User: The target is an SIS domain-containing protein from Pediococcus.

Target sequence: MGPIAQFLTQANLPKYRQKISTVAQLFLKAHTRLFLGMGSSSSLAQYGARVLSNYGFFSLAIMDPYQPQPIEGRDYTKTLIMFLSVSGESDAILRQANYYRQDGATTVAVTANHLSTLAQVCDHCLAYDIPEKKVGTLDFTSQVPVVYVLEQIGQWCGELMKDTKVSHQG

Starting minibinder: HQAEEAKEQLEEMMEIMERAFKFDMKYLQEMMEEAEESDNPEIAEEVNKYLEEFEEEQEEFEEFMKEMQEALEEAEEEDH

Advisor: Every structure and outcome here is computed, with no lab measurement behind it.

User: The first trial makes Ile16→Val, Glu57→Val and Phe61→Tyr in the binder. Are they worth keeping?

Advisor: No, predicted binding declines sharply, so the starting design remains the parent, the best design so far. In it, Ile16 on the first helix rests against the target's Tyr148 and Glu151. On the second helix, Glu57 hydrogen-bonds to the backbone of target Ile4, while Phe61 covers Ile4 and Leu8. The variant has no reliable pose, and the three edits' effects cannot be separated.

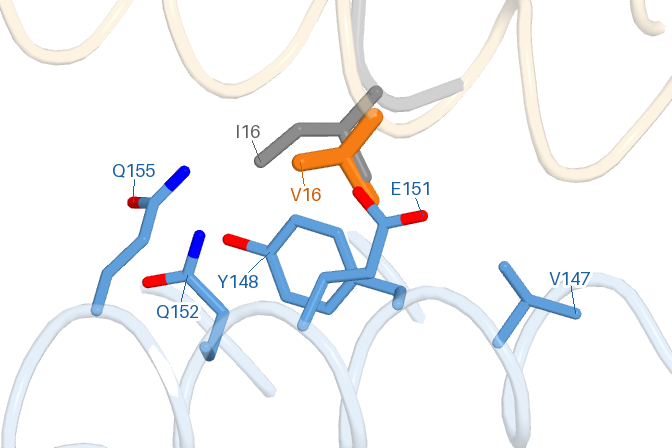
Ile16→Val near target Tyr148 and Glu151, with the old side chain gray, the new one orange and target residues blue. Dashes in these pictures mark polar contacts in a single prediction; the description keeps to bonds found in a majority of the models.

User: How would you categorise Met31→Leu: affinity-enhancing, affinity-reducing or affinity-neutral?

Advisor: Affinity-neutral in the predictions, and the parent stays. Met31, on the first helix, lies against Leu138 and Phe140 in a target loop. Leucine keeps only Phe140, which suggests that a shorter hydrophobic side chain is enough here.

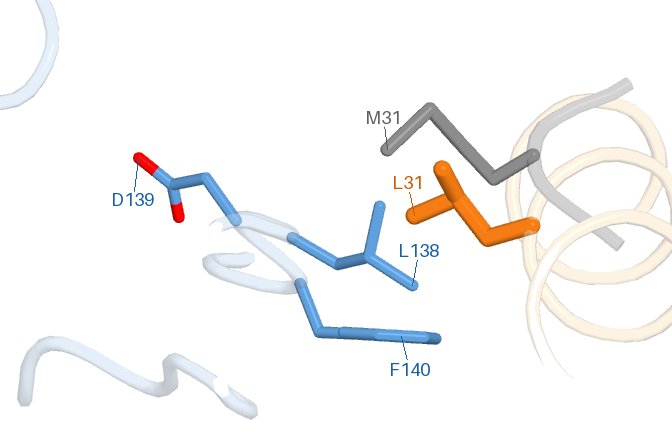
Met31→Leu beside target Leu138, Asp139 and Phe140.

User: Does Phe61→His hurt binding?

Advisor: Yes, it is predicted to hurt badly and is dropped. Phe61 sits against the target's nonpolar Ile4 and Leu8, and the histidine variant cannot be placed with confidence. A smaller, more polar ring probably suits that greasy patch poorly. The earlier tyrosine also added polarity, though alongside other edits.

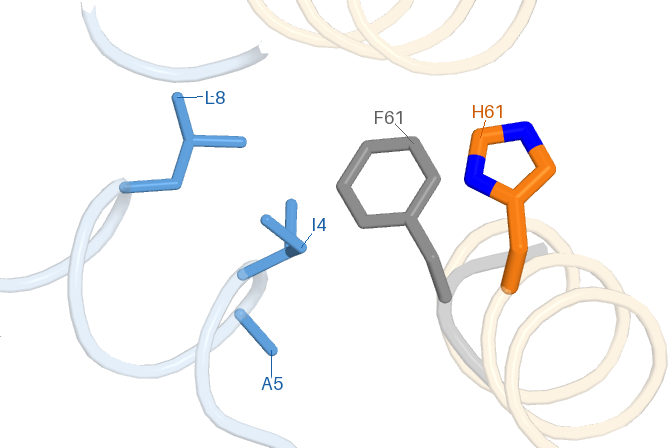
Phe61→His overlaid on the parent's pose, near target Ile4, Ala5 and Leu8.

User: Would Ala20→Leu with Val47→Trp be worth adopting?

Advisor: No, computed binding falls steeply. The binder's Ala20, on the first helix, nestles against target Val144 and Val147, and its Val47, on the second, meets target Phe140. Both replacements add bulk, so crowding is plausible, but no dependable pose emerges to show where.

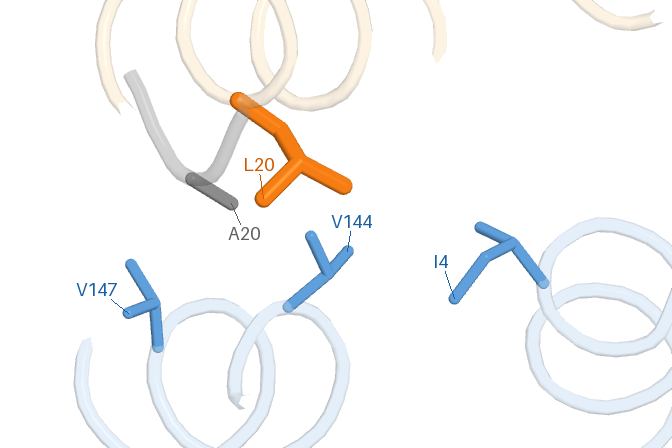
Ala20→Leu overlaid on the parent's pose, near target Ile4, Val144 and Val147.

User: Which category does Ile43→Trp fall into?

Advisor: It is modelled as affinity-neutral and is not carried forward. The binder's Ile43, on the second helix, touches target Val135, whereas tryptophan reaches Leu138 instead. Binder Tyr50 picks up Val135 but loses its hydrogen bond to the Phe140 backbone. These exchanges seem to cancel out.

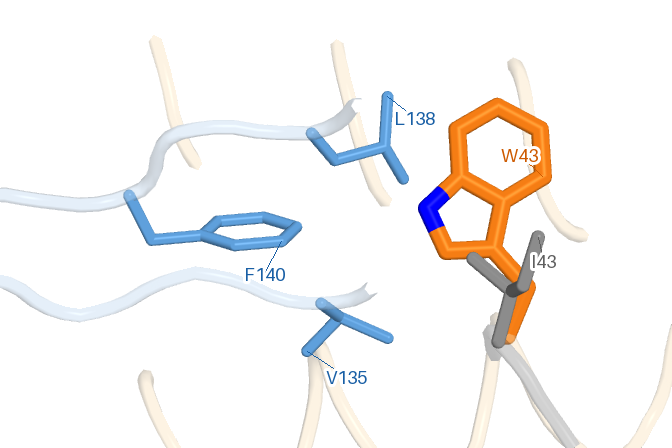
Ile43→Trp beside target Val135, Leu138 and Phe140.

User: Does Tyr27→Arg harm binding?

Advisor: No, it is predicted to help, and this variant becomes the parent. Tyr27, on the first helix, leans on target Ser40 and hydrogen-bonds to the Asp139 backbone. Arginine keeps that bond, adds one to the Thr141 backbone and lies against Gln143. Its long side chain ends in several hydrogen-bond donors, which likely suits the loop's exposed carbonyls. Elsewhere, binder Met31 gains target Asp139 and binder Phe54 gains Val144, while binder Phe64 loses Ala5.

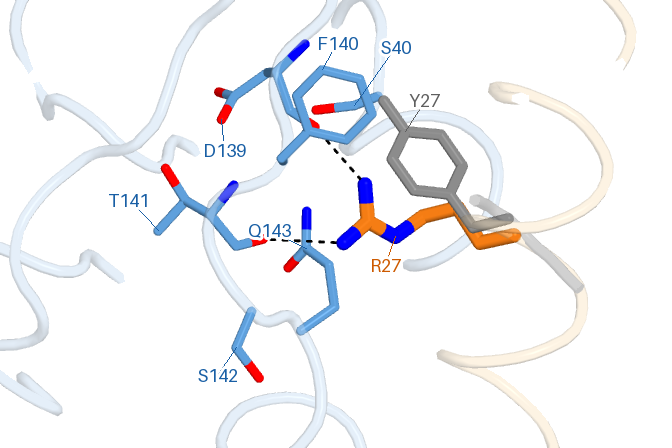
Tyr27→Arg among target Ser40, Asp139, Thr141 and Gln143.

User: Are Met13→Leu, Met32→Glu and Tyr50→Ile worth keeping together?

Advisor: Yes, predicted binding improves, and all three enter the parent. On the first helix, Leu13 keeps methionine's contact with target Leu8 and adds Tyr148, while Glu32 grazes Phe140, where Met32 had no lasting contact. On the second, Ile50 meets target Lys133 and Phe140, as tyrosine did.

The binder's Val47, Leu51 and Phe54 gain target Val135, Phe140 and Ser142 respectively, although its Met17 loses Val144 and its Arg27 loses the Asp139 bond. Closer packing around the loop may explain the gain, but no single edit can take the credit.

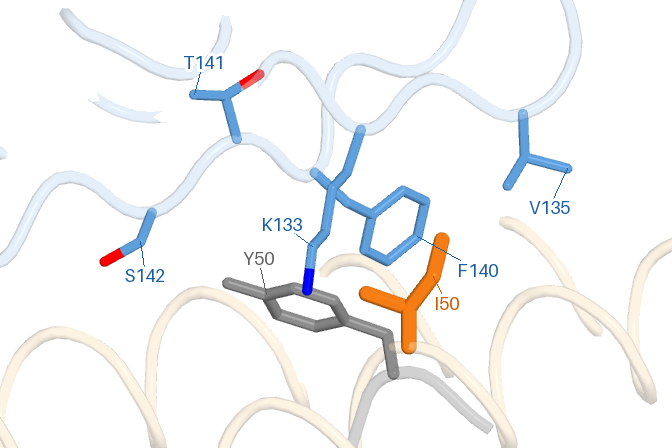
Tyr50→Ile near target Lys133, Val135 and Phe140.

User: How would you classify Met17→Leu?

Advisor: Affinity-reducing by prediction, so methionine stays. Both side chains reach from the first helix to target Leu8 and Tyr148, so the direct contacts do not explain the decline. The branched leucine may shift the binder's seating. Binder Leu13, Leu51 and Phe54 lose target Leu8, Phe140 and Ser142 respectively, though Phe54 gains Ile4 and Arg27 recovers its Asp139 bond.

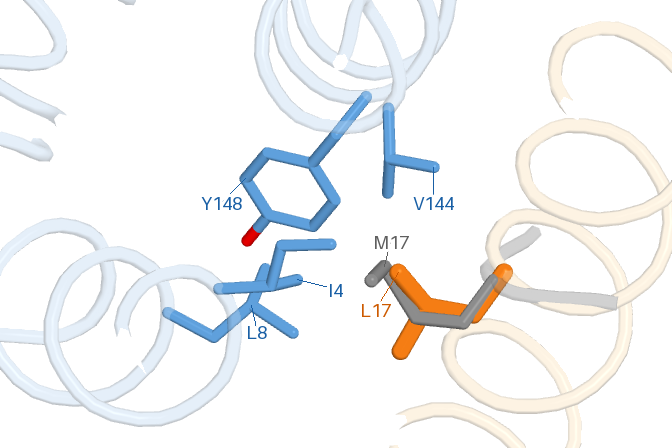
Met17→Leu among target Ile4, Leu8, Val144 and Tyr148.

User: Do Gln9→Phe, Glu36→Arg and Met68→Trp hurt binding?

Advisor: Yes, the computed loss is large, and the parent is unchanged. Gln9 and Glu36 on the first helix and Met68 on the second make no consistent contact with the target, and the variant has no trustworthy pose. The contacts leave this result unexplained.

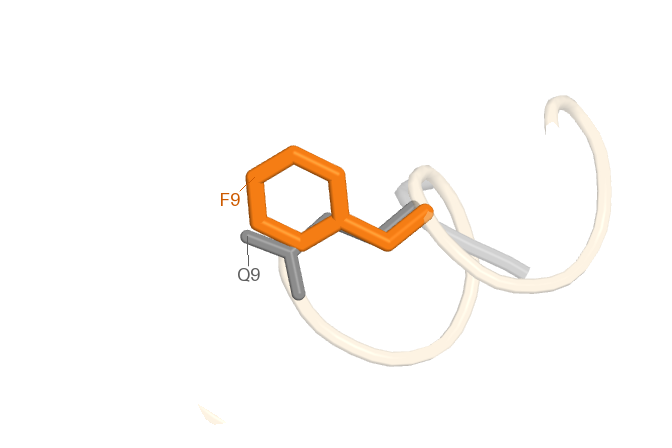
Gln9→Phe overlaid on the parent's pose, with no target residue close enough to draw.

User: Is Asp24→Ser worth adopting?

Advisor: No, predicted binding drops sharply. Asp24, midway along the first helix, hydrogen-bonds to target Ser142 and the Gln143 backbone and sits against Val144. Serine only brushes Gln143 and Val144. Binder Arg27 also loses its Thr141 bond and Gln143 contact, and binder Leu13 loses target Leu8. Aspartate's carboxylate appears to anchor this region in a way a short hydroxyl side chain cannot.

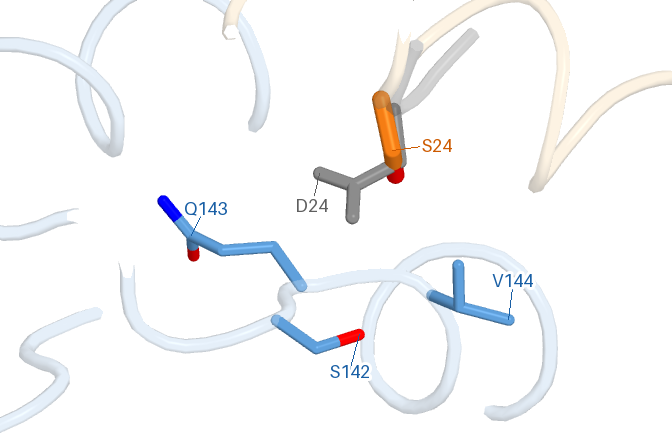
Asp24→Ser beside target Ser142, Gln143 and Val144.

User: What category fits Glu57→Leu?

Advisor: Strongly affinity-reducing in the predictions, so it is set aside. Glu57 lies against target Gly2, Pro3 and Ile4 and hydrogen-bonds to the Ile4 backbone. Leucine retains only nonpolar contact with Ile4. Binder Phe21, Asp24 and Val47 also lose target Ile4, Gln143 and Val135 respectively. Ile4 is near the start of a helix, where backbone NH groups lack partners, so glutamate probably provides a cap that leucine cannot.

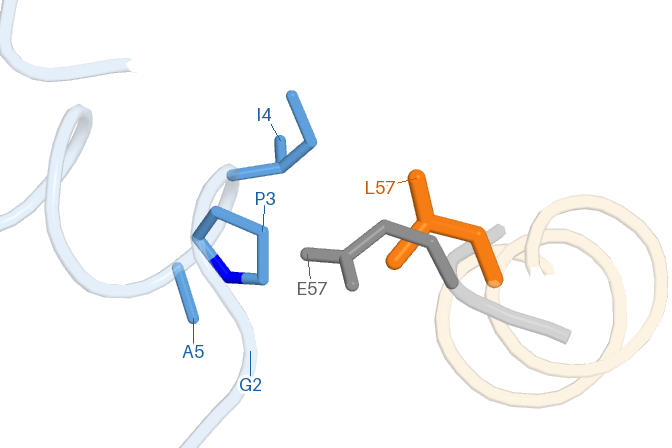
Glu57→Leu beside target Gly2, Pro3, Ile4 and Ala5.

User: Does combining Asp24→Asn, Arg27→Lys and Glu32→Gln hurt binding?

Advisor: Yes, predicted binding is much weaker, and none is kept. Asn24 holds the target's Gln143 backbone bond and Val144 contact but loses the Ser142 bond. Lys27 gives up arginine's hold on Thr141 and Gln143 and just skims Ser40, while Gln32 loses the faint Phe140 contact. Binder Leu51, Phe54 and Glu57 shed contacts too. These conservative swaps seem to disturb a precise hydrogen-bond arrangement, though their individual shares are unknown.

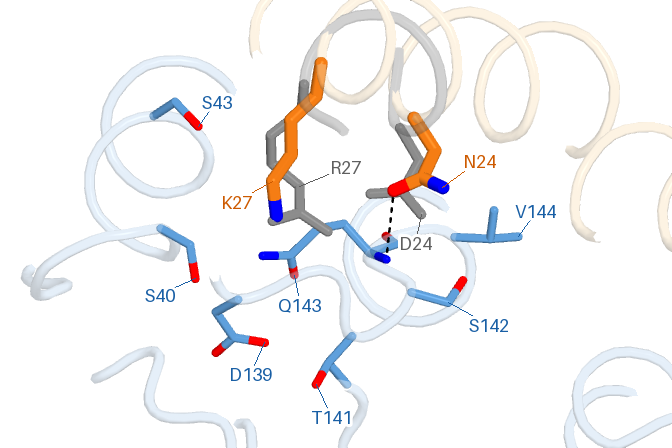
Arg27→Lys and Asp24→Asn near target Ser40, Thr141, Ser142 and Gln143.

User: Would Asp24→Pro, Leu51→Ile and Glu57→Lys be worth keeping?

Advisor: No, modelled binding declines greatly, with no credible pose. Proline removes Asp24's hydrogen-bonding group and tends to distort helices. Lysine reverses the charge that faces the backbone of target Ile4, and isoleucine reshapes the side chain touching target Phe140. The first two are the likelier causes, given the single edits at those positions.

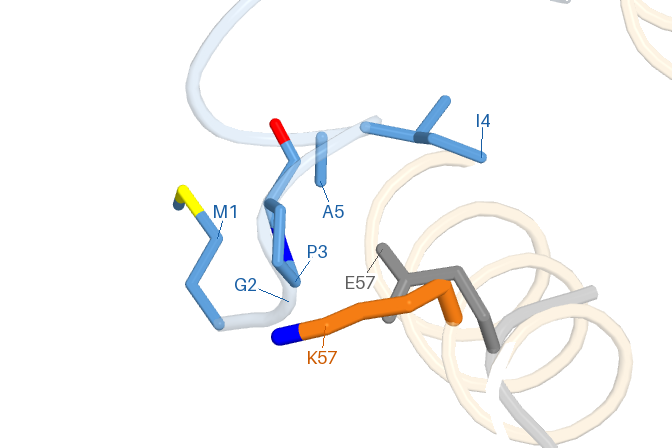
Glu57→Lys overlaid on the parent's pose, near target Gly2, Pro3 and Ile4.

User: How would you categorise Leu13→Lys with Ala20→Val?

Advisor: Markedly affinity-reducing by prediction, so the parent stands. Leu13 rests on target Leu8 and Tyr148, and Ala20 on Val144 and Val147. The variant's placement is uncertain. A charge on a nonpolar patch or extra bulk in a tight spot could each be responsible.

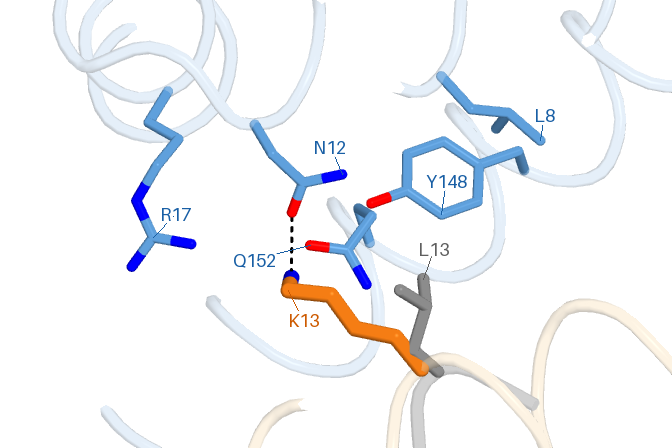
Leu13→Lys near target Leu8, Asn12 and Tyr148.

User: Is Phe23→His harmful to binding?

Advisor: Yes, the predicted harm is severe, and phenylalanine stays. Phe23, on the first helix, fits against the target's Ser43, Leu44, Tyr47 and Val147. Histidine yields no reliable pose. This mostly hydrophobic site probably prefers the larger, nonpolar ring.

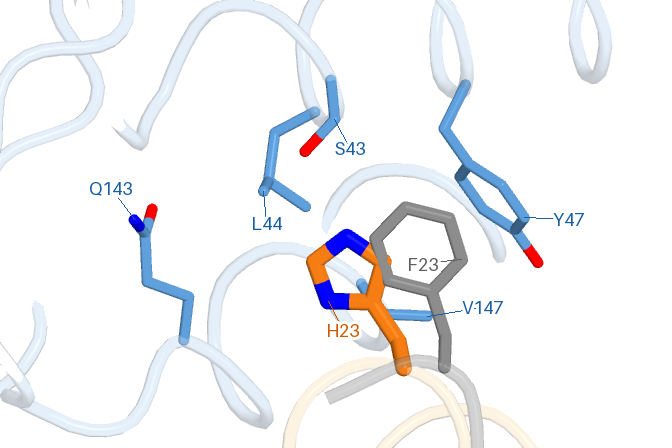
Phe23→His overlaid on the parent's pose, near target Ser43, Leu44, Tyr47 and Val147.

User: Are Leu28→Phe and Met68→Trp worth adopting?

Advisor: Yes, computed binding improves, and both join the parent. Phe28, on the first helix, meets target Phe140 as leucine did, now with an aromatic ring. Trp68 lightly touches target Leu8 and Asn12, where methionine had no stable contact.

Binder Arg27 regains its bond to target Asp139 but loses Gln143, and binder Phe23 trades target Tyr47 for Gln143. Binder Phe61 gains Ile4, while binder Ile50 loses Lys133. Ring-to-ring packing may help, but neither edit is tested alone. Trp68 also appeared with Gln9→Phe and Glu36→Arg, so it evidently does not ruin predicted binding in every setting.

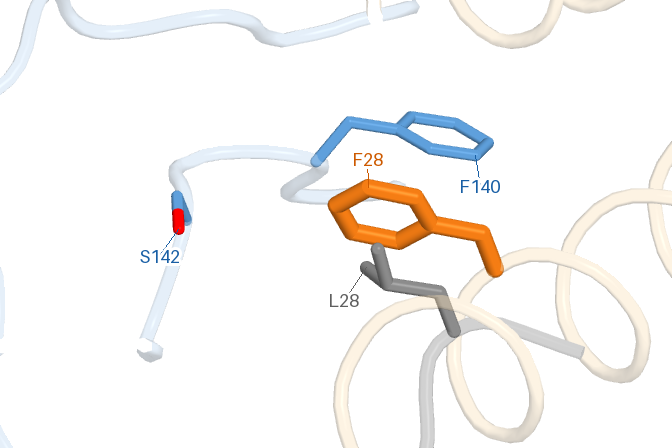
Leu28→Phe beside target Phe140 and Ser142.

User: Which category fits Arg27→Leu, Glu32→Trp and Glu46→Met together?

Advisor: Affinity-reducing in the predictions, so they are dropped. Leu27 touches target Ser40 and Gln143 but cannot make arginine's bonds to the Asp139 and Thr141 backbone. Trp32 only grazes Phe140, where glutamate has no steady contact in this parent. Met46, on the second helix, meets Val135 as glutamate did, and binder Phe23 loses Gln143. The missing hydrogen bonds are the likeliest cause, though that edit is not isolated.

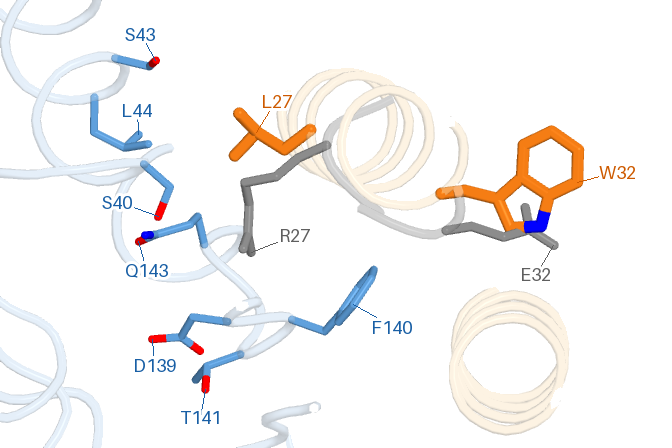
Arg27→Leu and Glu32→Trp near target Ser40, Asp139, Phe140 and Thr141.

User: Which design is best overall?

Advisor: The one carrying Met13→Leu, Tyr27→Arg, Leu28→Phe, Met32→Glu, Tyr50→Ile and Met68→Trp. It is predicted to bind far better than the start, with a confidently modelled interface.

Its sequence: HQAEEAKEQLEELMEIMERAFKFDMKRFQEMEEEAEESDNPEIAEEVNKILEEFEEEQEEFEEFMKEWQEALEEAEEEDH

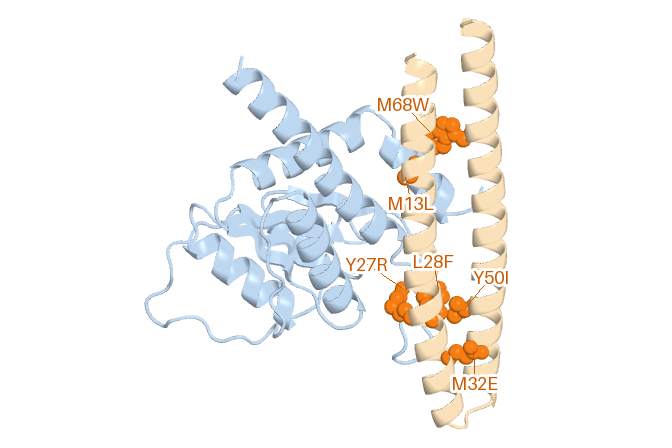
The final complex, with the target pale blue, the binder pale orange and side chains that differ from the start as orange spheres.

User: What does this target want from a binder?

Advisor: The predictions favor precise backbone hydrogen bonds surrounded by hydrophobic packing. Binder Asp24 engages target Ser142 and Gln143, binder Arg27 holds the Asp139 and Thr141 backbone, and binder Glu57 bonds to the Ile4 backbone. Single edits support each of these choices.

They also favor nonpolar rings at binder position 23, against target Leu44, and at 61, against Ile4 and Leu8. Binder Leu13, Ile16 and Met17 cover target Tyr148, while Phe28, Met31, Val47 and Ile50 surround target Phe140. Binder positions 31 and 43 tolerate the hydrophobic swaps tried. Salt bridges from binder Arg19 to target Glu151 and from binder Glu53 to target Lys133 persist but are untested. Glu32 and Trp68 make no steady contact in the final model, so their contributions are uncertain.

The predictions argue against replacing Asp24 or Glu57, removing Arg27's hydrogen bonds, and putting histidine at binder position 23 or 61 or leucine at 17. Keeping Ala20 small also looks prudent, though larger residues there appear only alongside other edits.